# Varying an antibody against a DUF4304 protein

An arginine on a loop of the target meets a cluster of aromatic, acidic and hydroxyl-bearing antibody side chains. The target is a DUF4304 domain-containing protein from the Parcubacteria group, and the binder is an antibody Fv with heavy (VH) and light (VL) chains. Every structure and effect on binding here comes from computation, not experiment.

Target sequence: MTFRINNLNYNLTELVRRLGYRPIGYTPQNELNCVRPLGGDYPRFHIYLKEDPRIITFNIHLDQKKPSYEGTAAHAGDYESDAVKQEVEWLKKVIYESA

Starting design: VH: QVQLVQSGAEVKKPGSSVKVSCKASGGSFDFSEFSWVRQAPGQGLEYLGWIIPFFGQTKYNEKFKGRVTITADKSTSTAYMELSSLRSEDTAVYYCAREIYPDDPSKPSEEYWGQGTMVTVSS VL: DVVMTQSPLSLPVTLGQPASISCRSSQSLVNIFGVNFLYWFQQRPGQSPRRLIYKASNRDSGVPDRFSGSGSGTDFTLKISRVEAEDVGVYYCMQMRHNPFTFGQGTKLEIK

A model of the two together, with the target as the first chain:
Amino acid sequence: MTFRINNLNYNLTELVRRLGYRPIGYTPQNELNCVRPLGGDYPRFHIYLKEDPRIITFNIHLDQKKPSYEGTAAHAGDYESDAVKQEVEWLKKVIYESA
Amino acid sequence: QVQLVQSGAEVKKPGSSVKVSCKASGGSFDFSEFSWVRQAPGQGLEYLGWIIPFFGQTKYNEKFKGRVTITADKSTSTAYMELSSLRSEDTAVYYCAREIYPDDPSKPSEEYWGQGTMVTVSS
Amino acid sequence: DVVMTQSPLSLPVTLGQPASISCRSSQSLVNIFGVNFLYWFQQRPGQSPRRLIYKASNRDSGVPDRFSGSGSGTDFTLKISRVEAEDVGVYYCMQMRHNPFTFGQGTKLEIK
Repeated sequence: MTFRINNLNYNLTELVRRLGYRPIGYTPQNELNCVRPLGGDYPRFHIYLKEDPRIITFNIHLDQKKPSYEGTAAHAGDYESDAVKQEVEWLKKVIYESA
Repeated sequence: QVQLVQSGAEVKKPGSSVKVSCKASGGSFDFSEFSWVRQAPGQGLEYLGWIIPFFGQTKYNEKFKGRVTITADKSTSTAYMELSSLRSEDTAVYYCAREIYPDDPSKPSEEYWGQGTMVTVSS
Repeated sequence: DVVMTQSPLSLPVTLGQPASISCRSSQSLVNIFGVNFLYWFQQRPGQSPRRLIYKASNRDSGVPDRFSGSGSGTDFTLKISRVEAEDVGVYYCMQMRHNPFTFGQGTKLEIK
């Protein structure tokens, strides 16, 4: 899922750490690669940040271990989609309220 | 196909105001940024400011702070620049530019320019 | 404001010869990821500006490969490997790291 925020000349490393994310590297396209675990190593939110002069683009998804019993694929898919949407809304609120 | 069409040329008296429109057509409802740049006759380019319509946030060149107002109407896909307290030094072609960010973050943004609007300030 | 200084301001070039335009900024344009927010524009006579190069070294779509950008931090260069008649116009560098965004003075490229 992709969303964008205004670039208020953030220090991007400080920004992601304030959001509870840990930088783990850079992509060859010069994007900041970050994760936020939800208890153990997994599940975890995974974000890529791309800085442009007026905007910062977040690309976010949830990395998780999939259970191997019936019904969990449908719940995992909907849970993943809903969890990602909730994380995006939370990130937007925190970023704009702390600005 | 993305196009930016600006309002027509204007002749203004010193002390008045001008409002230039920039109507965008084509492209998705993806996040767009609008910039305003001017060029006095025979001179270089000067940046006035920008707006991100989705957020309603603007940034202005401090040289023009207090005289320039940049707005946007999302429902008509139109950006506006208003310059007040006009002076003869404000005689210039005024350009709008649009930057469009694709949903795929690995792809570069696309940039488009309007045809320009001549604003002449004379007594 | 960040001052952008171009050199030369006038550049007469023989057709088919290379051209080089320098751009220097009063402040660094690089972020912590190594991205330089330096952009090159071409304005042909009677036309609106057109972006040629974004983020110092990347050609925009439809820009011929004879155009290349290089540099980092405060010093940047636009090169045209073989000047063609259609390259006549004014070239501007622009920084987009620090508000307000600022242009260089322009370099007028002419065929001599």

Numbering is sequential along each chain, not by antibody convention. The arginine is target Arg54, which follows Glu51, Asp52 and Pro53. Each trial mutates the running best, initially the starting design, and is compared with it.

## VL F37Y

What does adding a hydroxyl to this CDR-L1 ring do? Predicted binding is weaker. VL Phe37 rests against target Glu51 and Asp52. Tyrosine cannot be placed reliably, so a lack of room for its hydroxyl is only a guess.

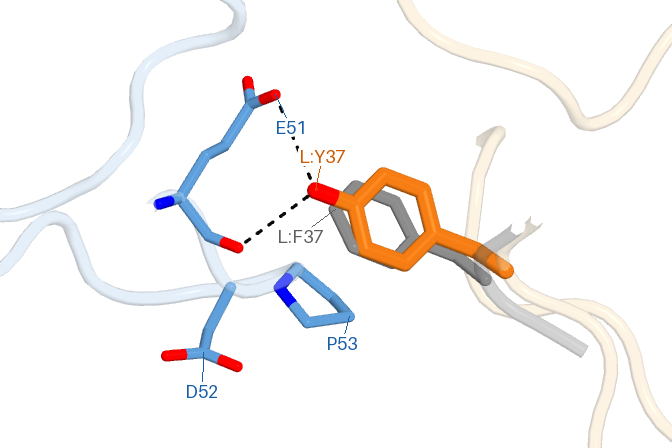
VL F37Y is shown with the old side chain in gray, the new one in orange, and target Glu51, Asp52 and Pro53 in blue. Throughout, dashed lines are the polar contacts of just the one model drawn; some don't hold up in repeat predictions, and the text doesn't count them.

## VL R97H

Can histidine replace arginine in CDR-L3? The variant scores below the running best. VL Arg97 forms a salt bridge with target Glu51. Histidine's placement is uncertain, but this shorter, mostly neutral residue probably cannot keep that pairing.

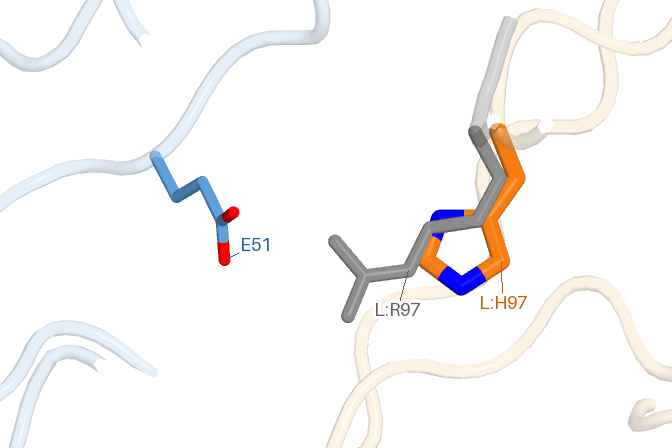
VL R97H appears beside target Glu51.

## VL F37H

How does a smaller, polar ring fare at VL 37? The calculation disfavors it. No dependable geometry emerges, but taken with tyrosine, the result suggests that a nonpolar ring lies best against target Glu51 and Asp52.

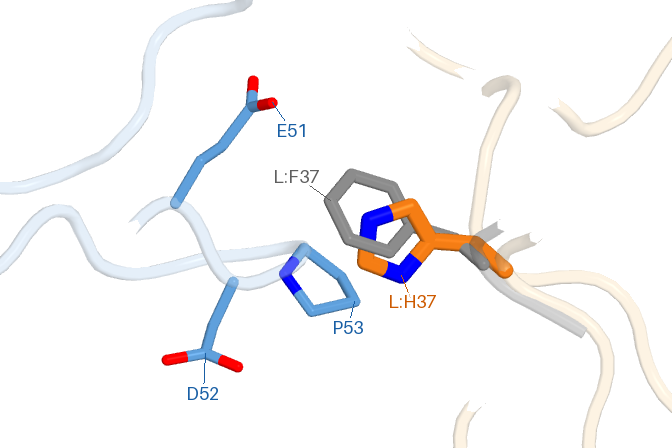
VL F37H is drawn with target Glu51, Asp52 and Pro53.

## VH D103E

Does lengthening this CDR-H3 acid matter? Predicted binding is about the same, and aspartate stays. Either acid only grazes target Thr2 and Arg4, which may explain the indifference.

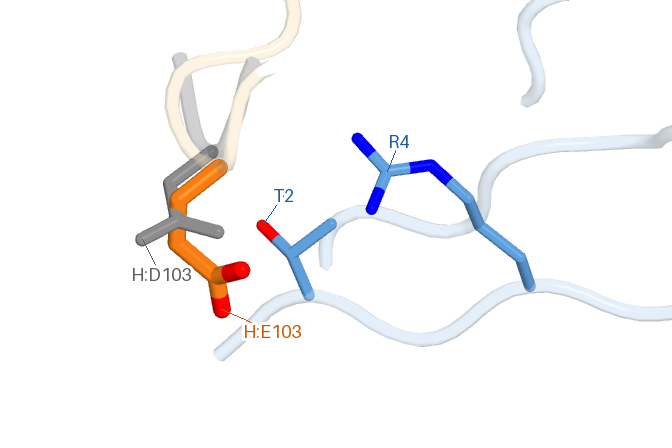
VH D103E appears with target Thr2 and Arg4.

## VH E99Q

What if this CDR-H3 glutamate becomes an amide? The predicted effect is negative. VH Glu99 makes a salt bridge with target Arg54. Glutamine has a similar size, so the missing charge is the likely cause, though the variant's structure is uncertain.

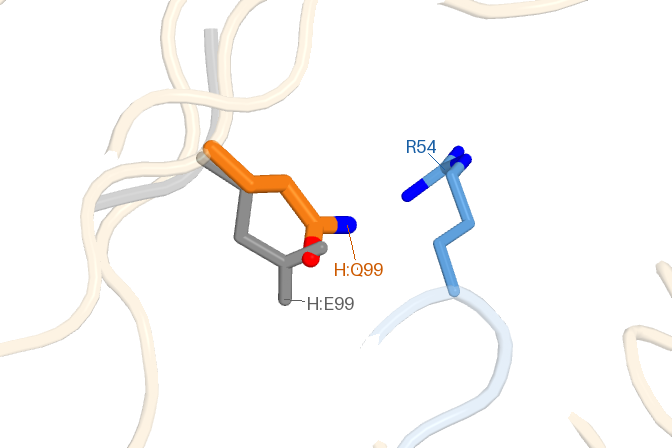
VH E99Q is shown with target Arg54.

## VH E33Q

What does the same swap do in CDR-H1? It gives a poorer predicted binder. VH Glu33 both lies against target Arg54 and pairs with its charge. With no trustworthy placement for glutamine, the contacts cannot say whether charge or fit is responsible.

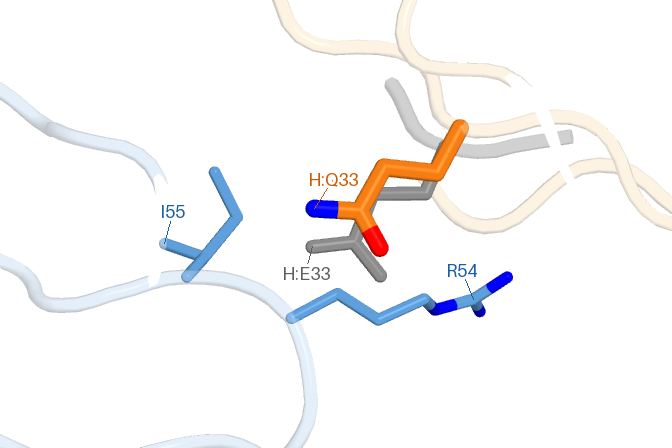
VH E33Q is drawn with target Arg54 and Ile55.

## VL F33L

How does leucine compare with this CDR-L1 phenylalanine? Predicted binding is stronger, and the variant becomes the running best. VL Phe33 contacts target Leu12, Tyr26 and Leu32. Leucine keeps these and adds target Asn30 and Glu31, suggesting that a branched side chain settles into this partly hydrophobic patch better than a flat ring.

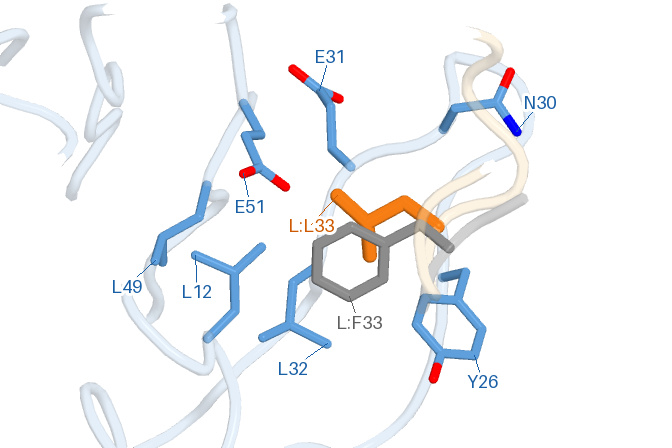
VL F33L appears with target residues including Leu12, Tyr26, Asn30, Glu31 and Leu32.

## VL V35Y

What happens when a nearby valine becomes tyrosine? The variant scores far below the running best. VL Val35 sits against target Asn30. The much larger ring may crowd this spot, although the prediction settles on no clear arrangement.

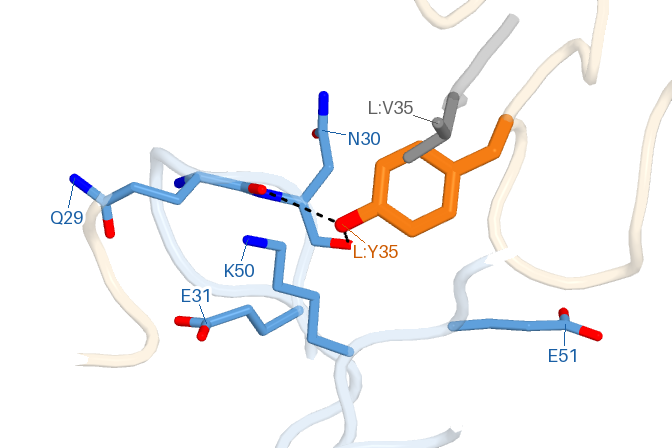
VL V35Y is shown with target Gln29, Asn30, Glu31, Lys50 and Glu51.

## VL G34E

And if the glycine between those positions becomes glutamate? The prediction hardly moves, so glycine remains. Both residues merely brush target Asn30, and the added charge appears to find no partner.

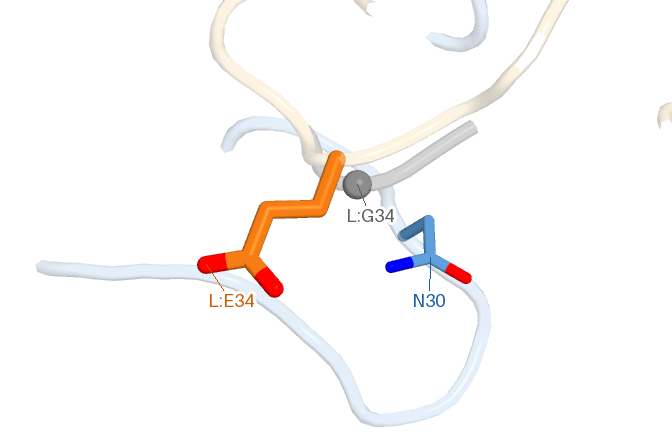
VL G34E appears beside target Asn30.

## VH W50I + Y101F

What comes of changing aromatics in CDR-H2 and CDR-H3 together? Predicted binding is far weaker. VH Trp50 lies against target Arg54, while VH Tyr101 contacts target Arg4, Asp52 and Ile55. Neither replacement is placed with confidence. Aromatic faces often suit arginine, so losing tryptophan could be costly, but this trial cannot separate the mutations.

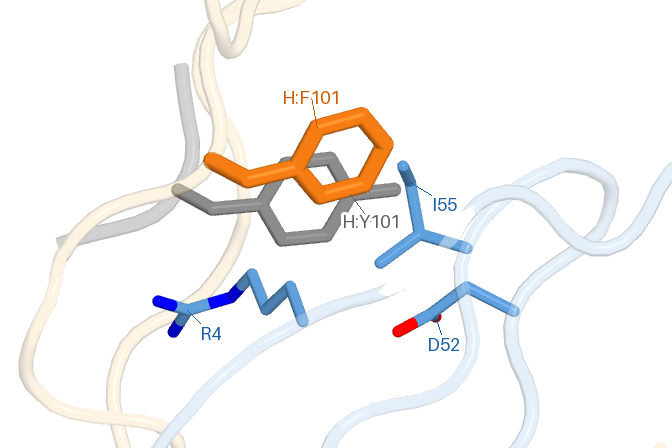
VH Y101F is drawn with target Arg4, Asp52 and Ile55.

## VL L33I

Does moving the side chain's branch point matter? The variant scores about level, and leucine stays. Isoleucine keeps target Leu12, Glu31 and Leu32, loses Tyr26, and makes a backbone hydrogen bond to Asn30. Elsewhere, VH Phe31 gains contact with target Arg4 while VL Phe101 loses target Pro53, so the changes may cancel.

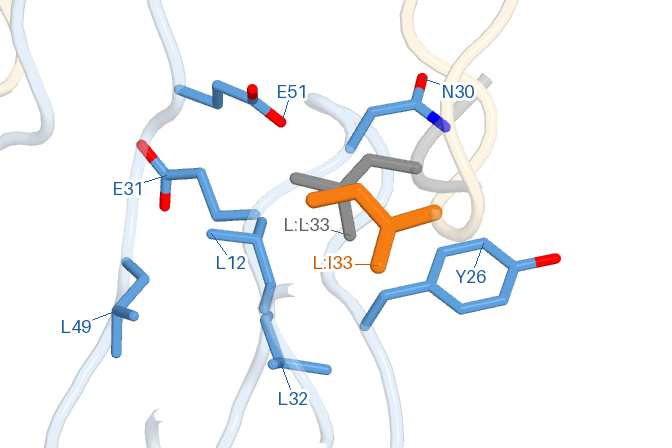
VL L33I is shown with target residues including Leu12, Tyr26, Asn30, Glu31 and Leu32.

## VH E33V

How does valine fare in place of the CDR-H1 glutamate? It is favored by the calculation and joins the running best. Valine gives up the salt bridge but still rests against target Arg54. VH Gln57 also gains a hydrogen bond to target Asn6, while VL Phe101 loses contact with target Pro53.

Since glutamine is disfavored here, removing the charge is not enough. A compact nonpolar group may suit the arginine's hydrocarbon stem, with VH Glu99 still balancing its charge.

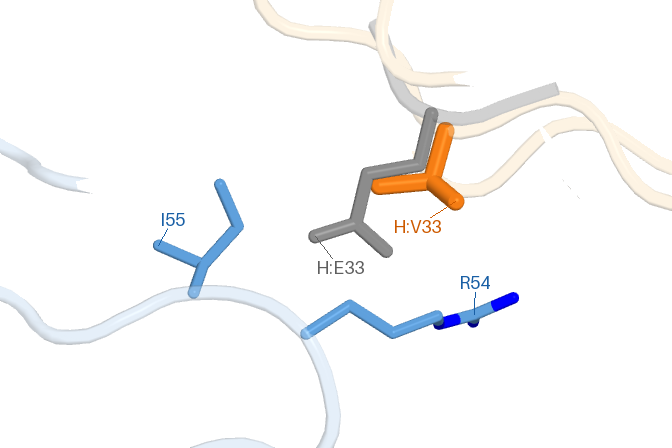
VH E33V appears with target Arg54 and Ile55.

## VH V33D + Y101W

What about a short acid at VH 33 with a larger ring at VH 101? The pair makes a poorer predicted binder. Aspartate restores a salt bridge to target Arg54, and tryptophan keeps target Arg4, Asp52 and Ile55, but VH Gln57 loses its hydrogen bond to target Asn6. Neither mutation can be singled out, yet an added salt bridge clearly guarantees no gain.

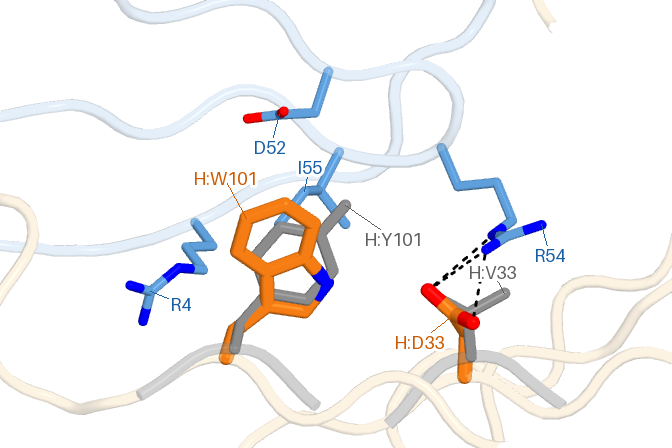
VH V33D + Y101W is drawn with target Arg4, Asp52, Arg54 and Ile55.

## VH Y101F

What does removing this hydroxyl do by itself? The predicted effect is negative. Phenylalanine still touches target Arg4, Asp52 and Ile55, so the contacts do not explain the drop, though a hydroxyl may suit the charged surroundings. The larger loss with VH W50I + Y101F, on an earlier running best, hints that Trp50 matters too.

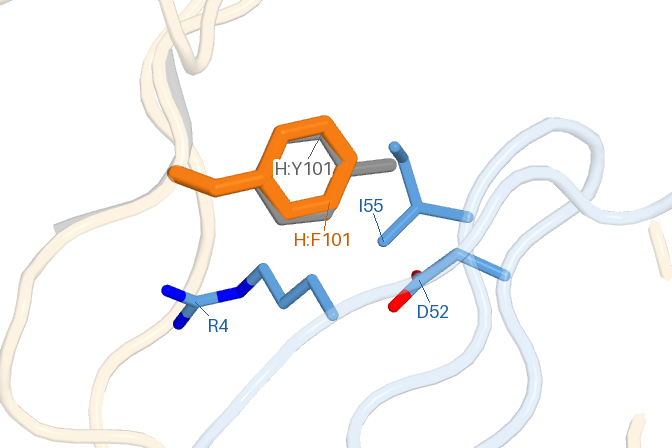
VH Y101F appears beside target Arg4, Asp52 and Ile55.

## VH Y101R

Can arginine serve at the same position? The calculation strongly disfavors it. Tyrosine's contacts give way to an unresolved arrangement. Arginine could in principle pair with target Asp52, but it removes the ring and may repel target Arg4.

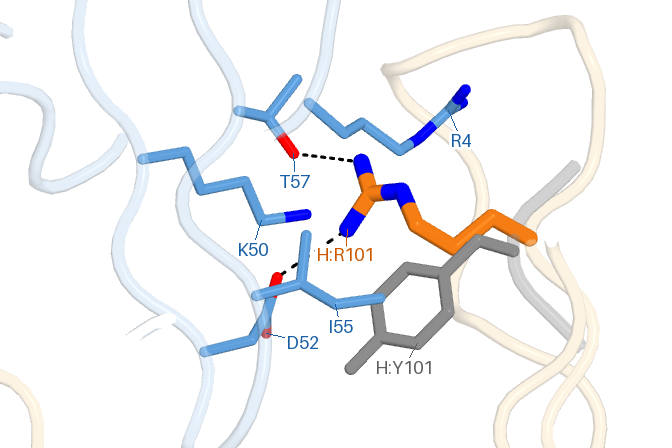
VH Y101R is shown with target Arg4, Lys50, Asp52, Ile55 and Thr57.

## VL N36S + F101Y

What follows from serine in CDR-L1 together with tyrosine in CDR-L3? The variant is a better predicted binder, and both mutations enter the running best. Neither residue at VL 36 makes lasting target contact, and either ring at VL 101 lies against target Arg54. VL Met96 gains contact with that arginine, perhaps reflecting a snugger pocket, but the credit belongs to the pair.

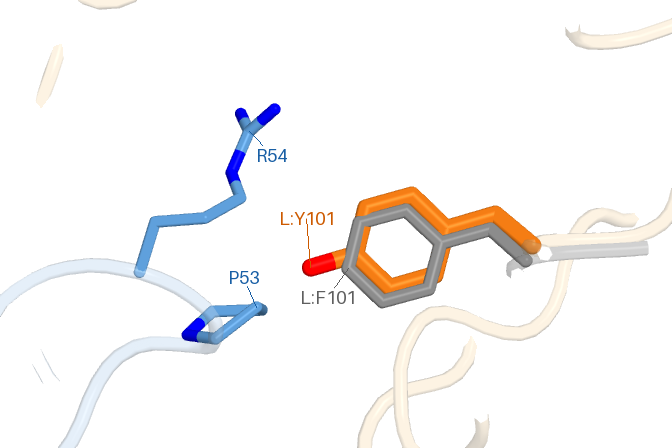
VL F101Y is drawn with target Pro53 and Arg54.

## VH F31W

Does a larger CDR-H1 ring change anything? Predicted binding is essentially unchanged, so phenylalanine is kept. Both rings lean on target Arg4, and tryptophan reaches no new partner.

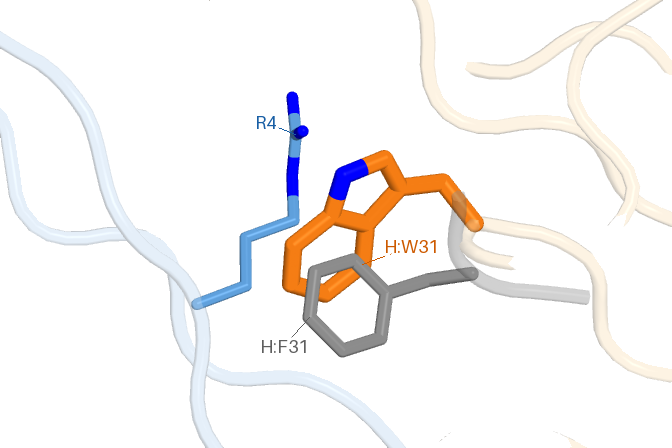
VH F31W appears beside target Arg4.

## VH P102L + VL L33I

How do leucine in CDR-H3 and isoleucine in CDR-L1 fare together? They score about even with the running best and are not carried forward. VH 102 keeps its backbone hydrogen bond to target Arg4. VL 33 keeps its neighbors but loses the backbone hydrogen bond that leucine now makes to target Asn30. Possibly in compensation, VL Ile32 gains one to target Tyr26, and VL Arg97 regains its salt bridge with target Glu51.

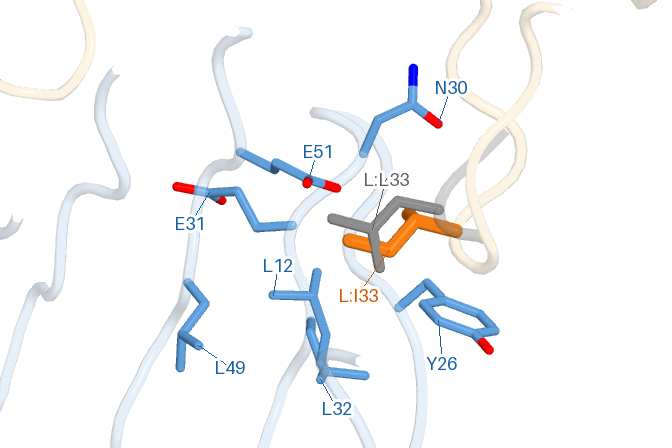
VL L33I is drawn with target residues including Leu12, Tyr26, Asn30, Glu31 and Leu32.

## VH E33V with VL F33L + N36S + F101Y

The best design overall carries these mutations. Its predicted binding is far stronger than the starting design's, and its interface is modelled with confidence.

Final design: VH: QVQLVQSGAEVKKPGSSVKVSCKASGGSFDFSVFSWVRQAPGQGLEYLGWIIPFFGQTKYNEKFKGRVTITADKSTSTAYMELSSLRSEDTAVYYCAREIYPDDPSKPSEEYWGQGTMVTVSS VL: DVVMTQSPLSLPVTLGQPASISCRSSQSLVNILGVSFLYWFQQRPGQSPRRLIYKASNRDSGVPDRFSGSGSGTDFTLKISRVEAEDVGVYYCMQMRHNPYTFGQGTKLEIK

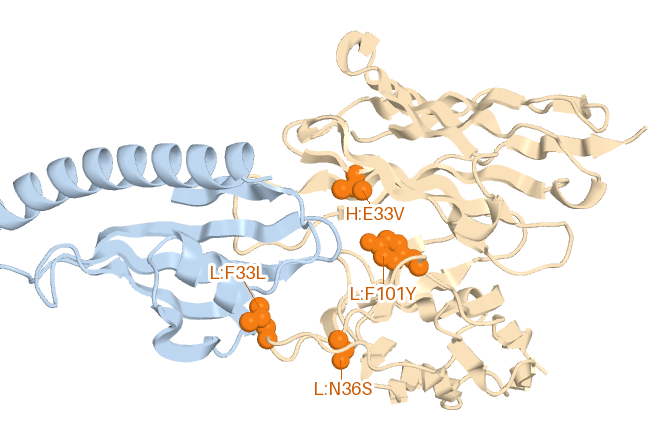
The final complex shows the target in pale blue and the binder in pale orange, with side chains that differ from the start as orange spheres.

## What this target wants from a binder

The predictions favor enclosing target Arg54 with mixed chemistry: an acid at VH 99, hydrogen bonds from VH Ser35 and Tyr47, rings at VH 50 and VL 101, and a compact nonpolar residue at VH 33. Beside target Arg4, Asp52 and Ile55, tyrosine is the preferred residue among those tried at VH 101.

The patch around target Leu12, Tyr26 and Leu32 favors leucine or isoleucine at VL 33, with a small valine at VL 35. Target Glu51 to Pro53 is met by VL Phe37, with polar support from VL Asn31 and Lys55. Arginine is preferred to histidine at VL 97, although its salt bridge is absent from the final model.

The calculations argue against polar rings at VL 37, a bulky ring at VL 35, glutamine at VH 33 or 99, and arginine at VH 101. The mutations tried at the fringe, VH 103 and VL 34, make little predicted difference.